The target is a DUF86 domain-containing protein from bacteria, and the binder is a nanobody.

Target sequence: MLPEDKDAGFLWDIREASLDIIEFTSGRTFNEFESNKMVRFAVERQILVIGEAAKGISSALKVKTPGIPWGAIIAQRNILAHEYGEILVERVWRVAKDNIPELLKQIEPFIPDMPE

Starting nanobody sequence: QVQLQESGGGLVMTGGSLRLSCAVSGRITARLIVAWFRQAPGKEREFVSGMLWRVDITYSADSVKDRFTISRDKTKNTVYLQMNSLKPEDTAVYYCAATNKPVRVGSLTAEKMDYWGQGTQVTVSS

Computed backbone of the complex, before any changes:
Amino acid sequence: MLPEDKDAGFLWDIREASLDIIEFTSGRTFNEFESNKMVRFAVERQILVIGEAAKGISSALKVKTPGIPWGAIIAQRNILAHEYGEILVERVWRVAKDNIPELLKQIEPFIPDMPE
Amino acid sequence: QVQLQESGGGLVMTGGSLRLSCAVSGRITARLIVAWFRQAPGKEREFVSGMLWRVDITYSADSVKDRFTISRDKTKNTVYLQMNSLKPEDTAVYYCAATNKPVRVGSLTAEKMDYWGQGTQVTVSS
């Protein structure tokens, strides 16, 4: 099995996690997000999923997608490893509201159809 | 669980413009895809344009991508199809459709849609 044979699964993982984050944060203010630990943990979990899936994307696909900032996508999960308290909540919120919708737009053309 | 109601169809001259509306109600999630299809007399339903509900990810069929634009009103649960530079071959019943299936906006077919509106007639005359 070539590394790129797993890219489809990783792309779908990124898509689904991104949509989860968008759903969890839709219609909420930062203050509502800050005060809701369950929502924050759910968003943090999905940021981890995205980072792990992005690490799994093959070099072949990364070469074919130079417009997608794979390194930055992977690095977004590092917020969870290095930040604490109120700083973490603000950074997670910015990732969810600013970066995740853009990520989804960037990967959409490269996601293969799901067999059914 | 999702209901769709089209409006805005009518008679328009070649070269004219028309905006179709699709009111969406029911259970709307970030995964909902809304799309326009059309069916000309004697033909099968064909994909026109679609979008992912909460994200500005859109796709339009090559035959219309220069002339038709899909959009959403963020304050209403309404999707629009702006049709410019209309041609007689655009004459058809236009349907709003939606799905929660895990499909790409760029790969929509009628068989993948879970919900359909009643359709609205667009007639383009010379």

Every structure and every effect on binding described here was computed, and none was measured. Residues are numbered sequentially along each chain, not by an antibody scheme.

The first step is R54Y, in the nanobody's CDR2. In the starting design, R54 packs against I22 and S26 of the target and forms a salt bridge with the target's E23. The mutation is predicted to be harmless, neither gain nor loss, so the starting design remains the parent. Y54 still packs on I22 and S26 but has no salt bridge. Perhaps the aromatic ring's packing makes up for the lost charge pair.

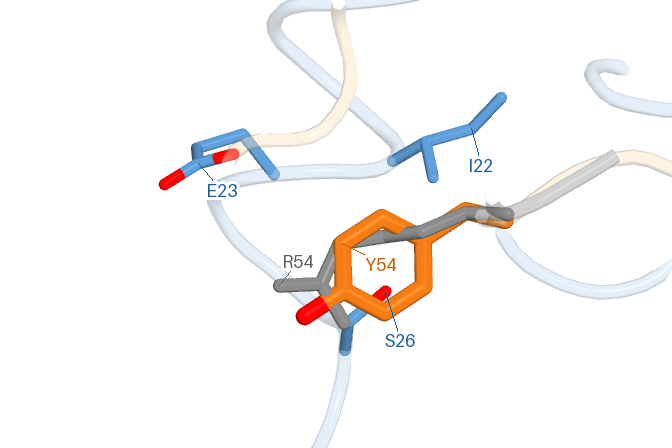
R54Y, with the old side chain in gray, the new one in orange and the target's I22, E23 and S26 in blue. These views use one predicted model apiece and draw its polar contacts as dashes; a bond that most other predictions lack is treated as absent in the text.

Attention moves to CDR3 with R104E. The parent's R104 lies by the target's C-terminal segment, where its side chain hydrogen-bonds to the backbone of E108 and I111, packs on I111 and forms a salt bridge with D113. The replacement reverses the charge. It is computed to be strongly unfavorable, and the parent stands. No dependable placement of the binder emerges, so there are no new contacts to read. A likely reason is that a negative side chain is repelled by the acidic E108 and D113.

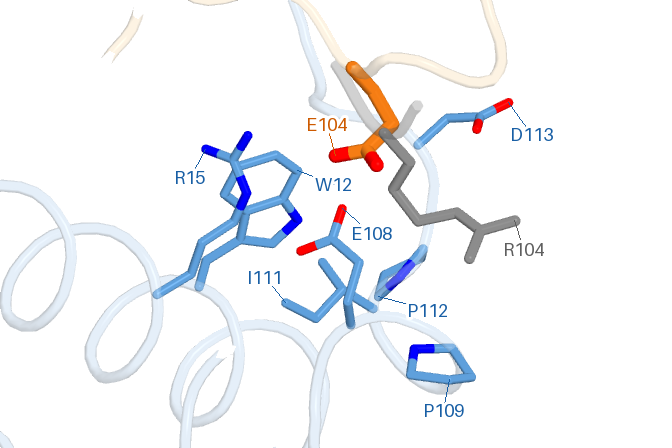
R104E, with the target's W12, R15, E108, P109, I111, P112 and D113.

R104W tests the same position with a large aromatic side chain, giving up the arginine's hydrogen bonds and its salt bridge with the target's D113. A large predicted loss follows, and the parent is kept. Again the modelled complex is too uncertain to supply contacts. The bulk of the indole and the missing positive charge are both plausible causes, and this step can't separate them.

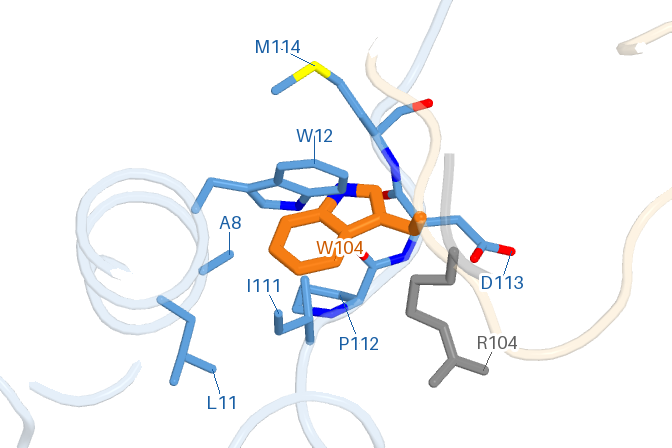
R104W laid onto the earlier design's pose, with the target's A8, L11, W12, I111, P112, D113 and M114.

R104Y puts a smaller ring, carrying a hydroxyl, in place of the same arginine and its contacts with E108, I111 and D113 of the target. This too is predicted to be very harmful, and the parent doesn't change. The binding pose is once more unreliable. The hydroxyl offers some polarity but no positive charge, which may be why it cannot stand in for arginine here.

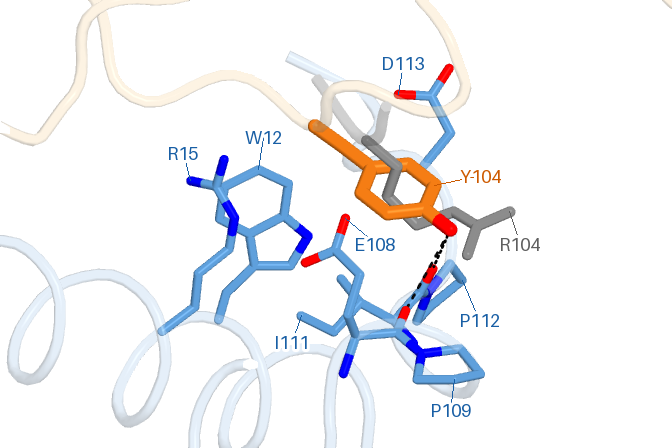
R104Y, with the target's W12, R15, E108, P109, I111, P112 and D113.

In CDR2, D56E lengthens an acidic side chain by one carbon and keeps its charge. The parent's D56 makes only slight contact with the target's K105. The change is computed to be neutral, and the parent is retained. E56 has no lasting contact with the target. Elsewhere, A30 gains packing on the target's L19, while R54, V55 and P102 each lose a packing contact, with S26, K105 and W12 respectively. With so little contact at position 56 to begin with, a small effect is unsurprising.

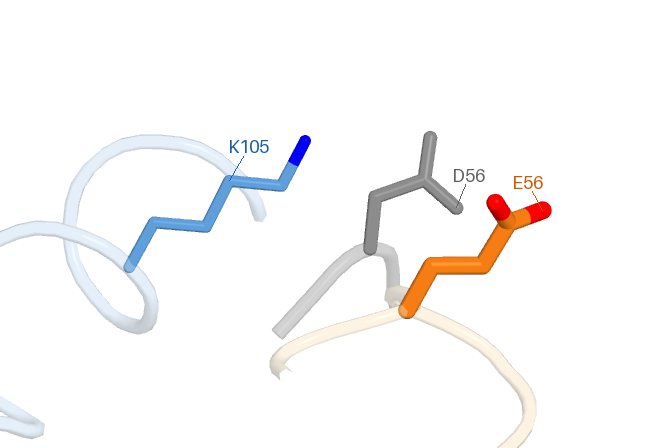
D56E, with the target's K105.

R104F returns to CDR3 with a ring that has no polar group at all, again in place of the arginine that reaches E108, I111 and D113 of the target. It is predicted to diminish binding greatly, so the parent is unchanged. No trustworthy pose results. Phenylalanine can neither pair with D113 nor form the arginine's side-chain hydrogen bonds, a probable part of the problem.

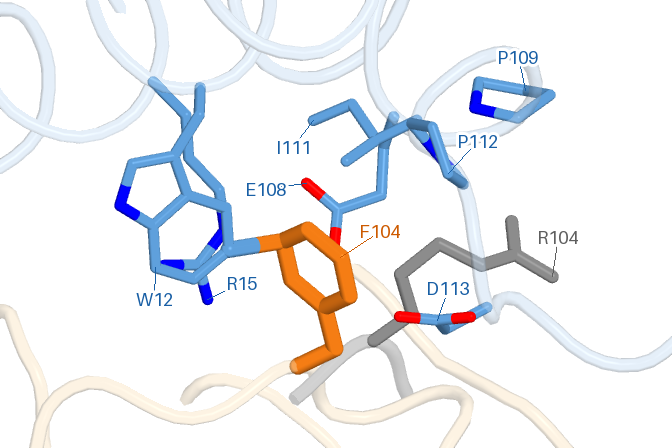
R104F, with the target's W12, R15, E108, P109, I111, P112 and D113.

R54M revisits the CDR2 arginine that packs on the target's I22 and S26 and pairs with its E23. The mutation is predicted to boost binding, and the design carrying M54 becomes the parent. M54 packs on I22, without the salt bridge and without steady packing on S26. The contact list is shorter, so it doesn't explain the gain by itself. One inference is that a flexible, nonpolar side chain suits I22 and avoids the cost of burying a charge.

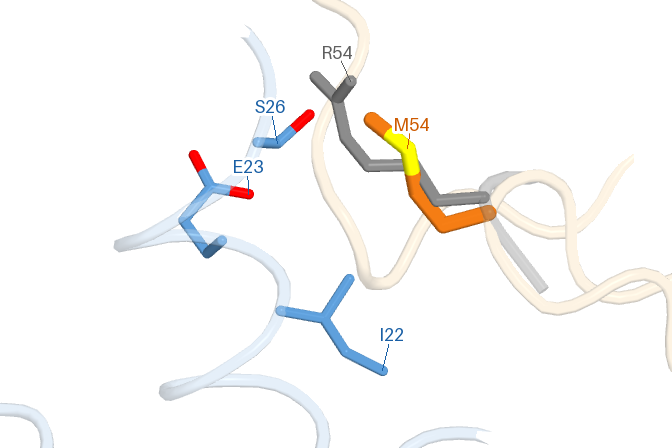
R54M, with the target's I22, E23 and S26.

Next, I57Y enlarges another CDR2 side chain. In the parent, I57 packs on the target's L104, K105 and E108. The outcome is a predicted draw, and the parent holds. Y57 shifts its packing to E108 and P109, while the binder's R104 gains packing on D113. The tyrosine appears to exchange one set of contacts for another of similar worth.

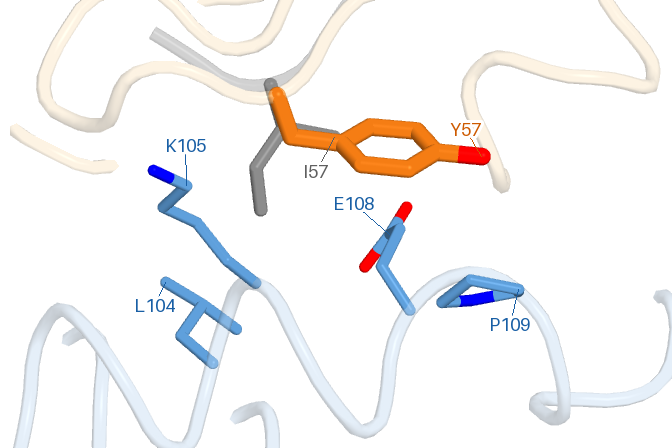
I57Y, with the target's L104, K105, E108 and P109.

R104L places a medium-sized nonpolar side chain at the CDR3 position already tried with glutamate and three aromatics. In the current parent, R104 hydrogen-bonds to the backbone of the target's I111 and packs on that residue, but its salt bridge with D113 is no longer steady. This is a predicted gain, and L104 is carried forward. The leucine packs on W12, R15 and I111 of the target, and the binder's K112 now forms a salt bridge with D113. Leucine is nonpolar yet more compact than the aromatic rings, which may let it use this greasy surface where they fail.

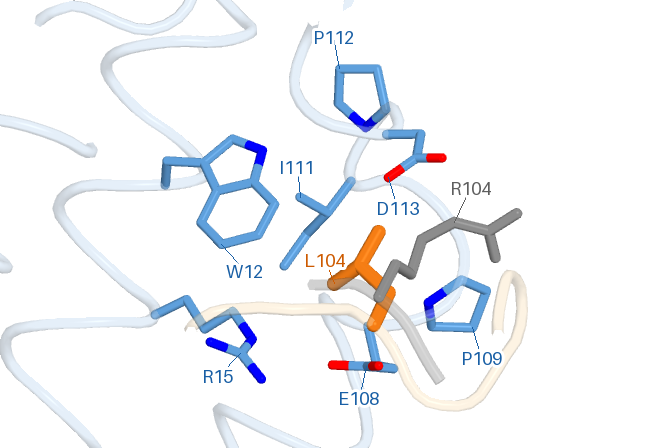
R104L, with the target's W12, R15, E108, P109, I111, P112 and D113.

Two CDR3 mutations come together in N100H/G106R. Neither N100 nor G106 has a steady contact with the target in the parent. The pair is computed to be favorable, and both mutations enter the parent. H100 still has no lasting contact. R106 hydrogen-bonds through its side chain to the backbone of the target's E108 and I111 and forms a salt bridge with E108, while the one between K112 and D113 is lost. The new contacts point to the arginine's positive charge beside an acidic residue, but the two mutations are not tested apart.

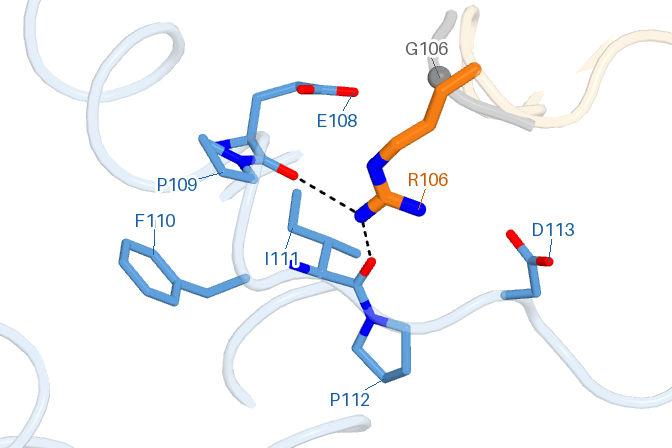
G106R, from the N100H/G106R pair, with the target's E108, P109, F110, I111, P112 and D113.

L52N/L104N swaps two leucines for polar side chains. In the parent, L52 of CDR2 lightly touches the target's L19 and L104, and the binder's own L104 packs on the target's W12, R15, I111 and D113. The double mutation is predicted to be harmful, and the parent remains. N104 hydrogen-bonds to D113 and to the backbone of I111 and P112, N52 keeps only a light touch on L19, and R106 gains packing on E108 and P109. The added polar contacts seem not to repay the lost nonpolar packing, though the blame can't be divided between the two positions.

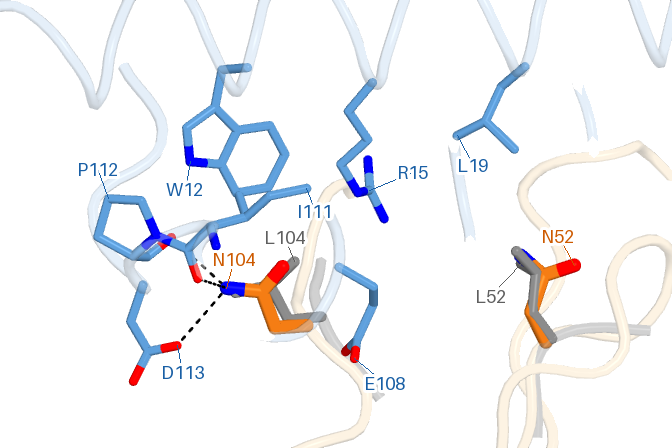
L52N/L104N, with the target's W12, R15, L19, E108, I111, P112 and D113.

P102Q/L104Y alters two CDR3 neighbors. P102 lightly touches the target's W12, R15 and E16, and L104 packs on W12, R15, I111 and D113. Together they bring a severe predicted loss, leaving the parent in place. Q102 packs on W12 and hydrogen-bonds to E16, and Y104 packs on all of the leucine's partners plus P112, but the binder's S107 loses its hydrogen bond to D113. More contacts do not mean a better prediction here. The bulkier tyrosine may disturb its surroundings, although the glutamine could share responsibility.

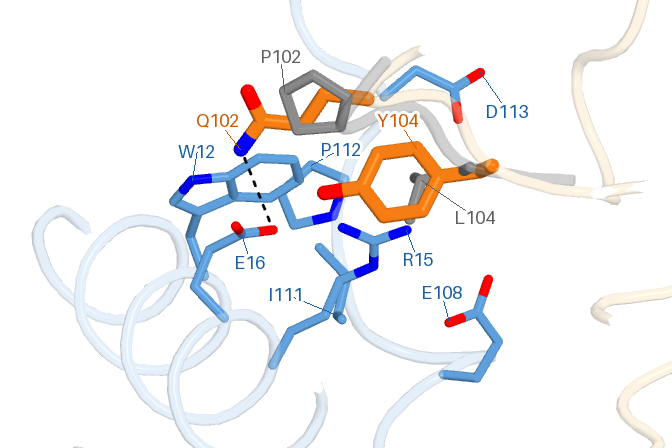
P102Q/L104Y, with the target's W12, R15, E16, E108, I111, P112 and D113.

R31H/K112Y joins a CDR1 mutation to one in CDR3. R31 forms salt bridges with the target's E16 and D20, hydrogen-bonds to the backbone of E16 and packs on L19. K112 only grazes E116. The combination is computed to be highly unfavorable, and the parent persists. The binder has no reliable predicted placement. Histidine is smaller than arginine and mostly uncharged at neutral pH, so it probably serves this acidic patch poorly, but the loss belongs to the pair.

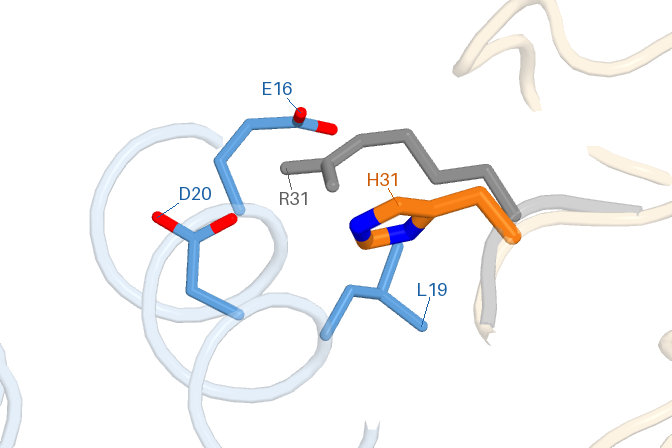
R31H, from the R31H/K112Y pair, laid onto the earlier design's pose, with the target's E16, L19 and D20.

T29H/R106K pairs a CDR1 change with a conservative swap in CDR3. T29 touches the target's E23 only lightly, while R106 has its salt bridge with E108 and its hydrogen bonds to the backbone of E108 and I111. The result is a predicted loss, and the parent stays. H29 still makes only light contact with E23. K106 hydrogen-bonds to the backbone of E108, P109 and I111, but its salt bridge is gone, and M54 loses packing on S26. Positive charge alone may not replace arginine at 106, though T29H could contribute.

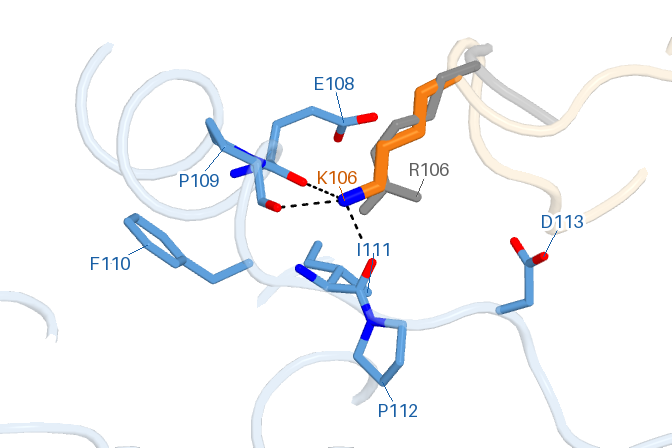
R106K, from the T29H/R106K pair, with the target's E108, P109, F110, I111, P112 and D113.

V103Y introduces a large aromatic side chain in CDR3. The parent's V103 contacts the target through its backbone, which hydrogen-bonds to R15. The mutation is predicted to be harmless, with no gain to justify a new parent. Y103 keeps the same backbone hydrogen bond. Since that contact doesn't come from the side chain, tolerance of the swap makes sense.

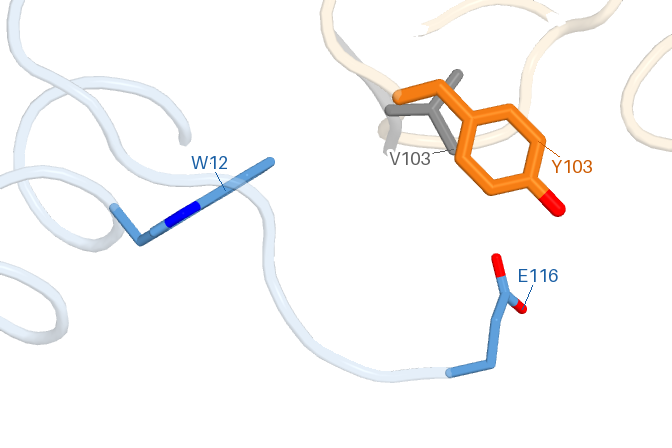
V103Y, with the target's W12 and E116.

P102L/R106N changes two CDR3 positions: the proline that lightly touches the target's W12, R15 and E16, and the arginine bound to E108 and the backbone of I111. It is predicted to diminish binding, so the parent is kept. L102 packs on W12 and E16, but N106 only brushes E108 and P109. S107 gains packing on D113 and K112 a salt bridge with it, while R31 loses its salt bridge with D20, its packing on L19 and its hydrogen bond to E16's backbone. Asparagine is shorter and uncharged, a likely handicap beside E108, but the mutations are not separated.

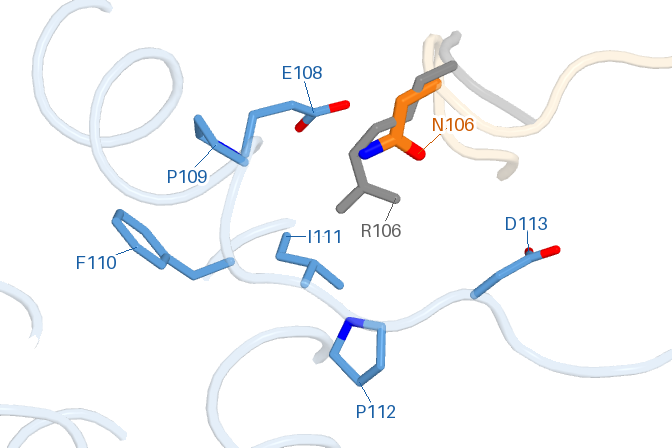
R106N, from the P102L/R106N pair, with the target's E108, P109, F110, I111, P112 and D113.

L104E tests an acidic side chain at 104 once more, now in place of the leucine that packs on the target's W12, R15, I111 and D113. A large predicted loss results, and the parent survives. E104 packs on R15 and I111 and forms a salt bridge with R15, but it also sits near the like-charged E108. That repulsion, along with lost nonpolar packing, probably outweighs the new salt bridge.

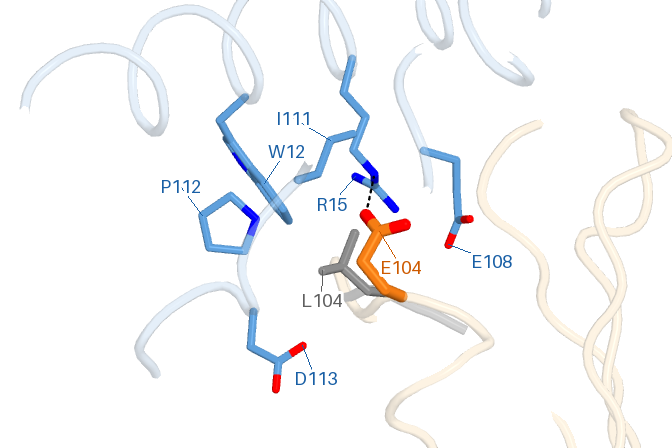
L104E, with the target's W12, R15, E108, I111, P112 and D113.

R31H/P102L combines two replacements already seen with other partners. The parent's R31 pairs with the target's E16 and D20, and P102 lightly touches W12, R15 and E16. The pair is predicted to be very harmful, and the parent is not replaced. The modelled binder moves to a different place on the target, where H31 packs on F41 and R45, and L102 on L48 and E52. Losing arginine's charge may loosen the hold on the original site, but the shift can't be assigned to one mutation.

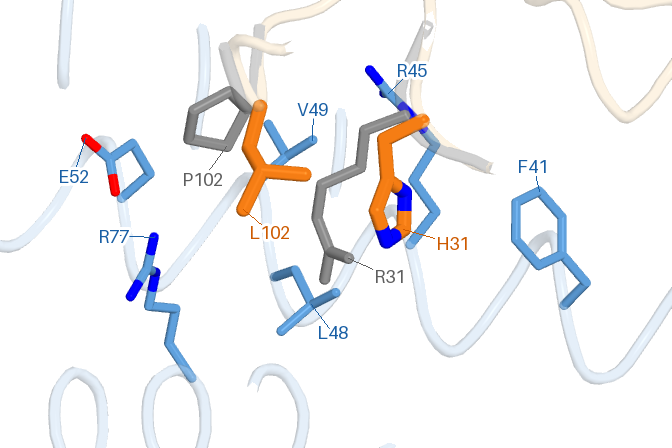
R31H/P102L, with the old binder laid onto the new pose and the target's F41, R45, L48, V49, E52 and R77.

The best design is therefore the parent carrying R54M, R104L and N100H/G106R, with a large predicted improvement over the start.

Final nanobody sequence: QVQLQESGGGLVMTGGSLRLSCAVSGRITARLIVAWFRQAPGKEREFVSGMLWMVDITYSADSVKDRFTISRDKTKNTVYLQMNSLKPEDTAVYYCAATHKPVLVRSLTAEKMDYWGQGTQVTVSS

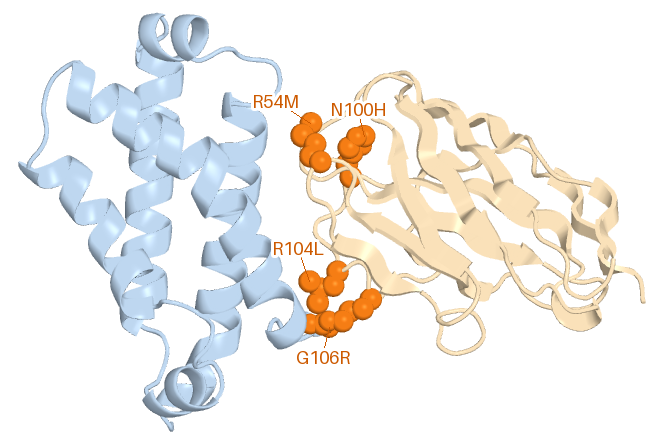
The whole final complex, with the target in pale blue, the binder in pale orange and the side chains that differ from the start as orange spheres.

The predictions favor a binder that matches this target's mix of acidic and nonpolar surface. At 31, they favor arginine, which reaches E16 and D20; histidine fares badly both times, though always with a partner mutation. At 54, methionine against I22 does best, while tyrosine merely equals arginine. Position 57 accepts isoleucine or tyrosine against the helix containing L104 and E108.

Position 104 is the most demanding. It wants a compact nonpolar side chain such as leucine against W12, R15 and I111. Glutamate and tyrosine fail in both backgrounds tried, tryptophan and phenylalanine fail in the one tried, and asparagine loses alongside L52N. At 106, arginine suits E108 and the nearby backbone; lysine and asparagine both appear in losing pairs, so the preference is probable, not proven. Position 103 holds R15 through its backbone and tolerates a larger side chain.

What to avoid, on these predictions, is negative charge or a bulky ring at 104, and giving up the arginine at 31. A longer contact list is no guarantee of a better design.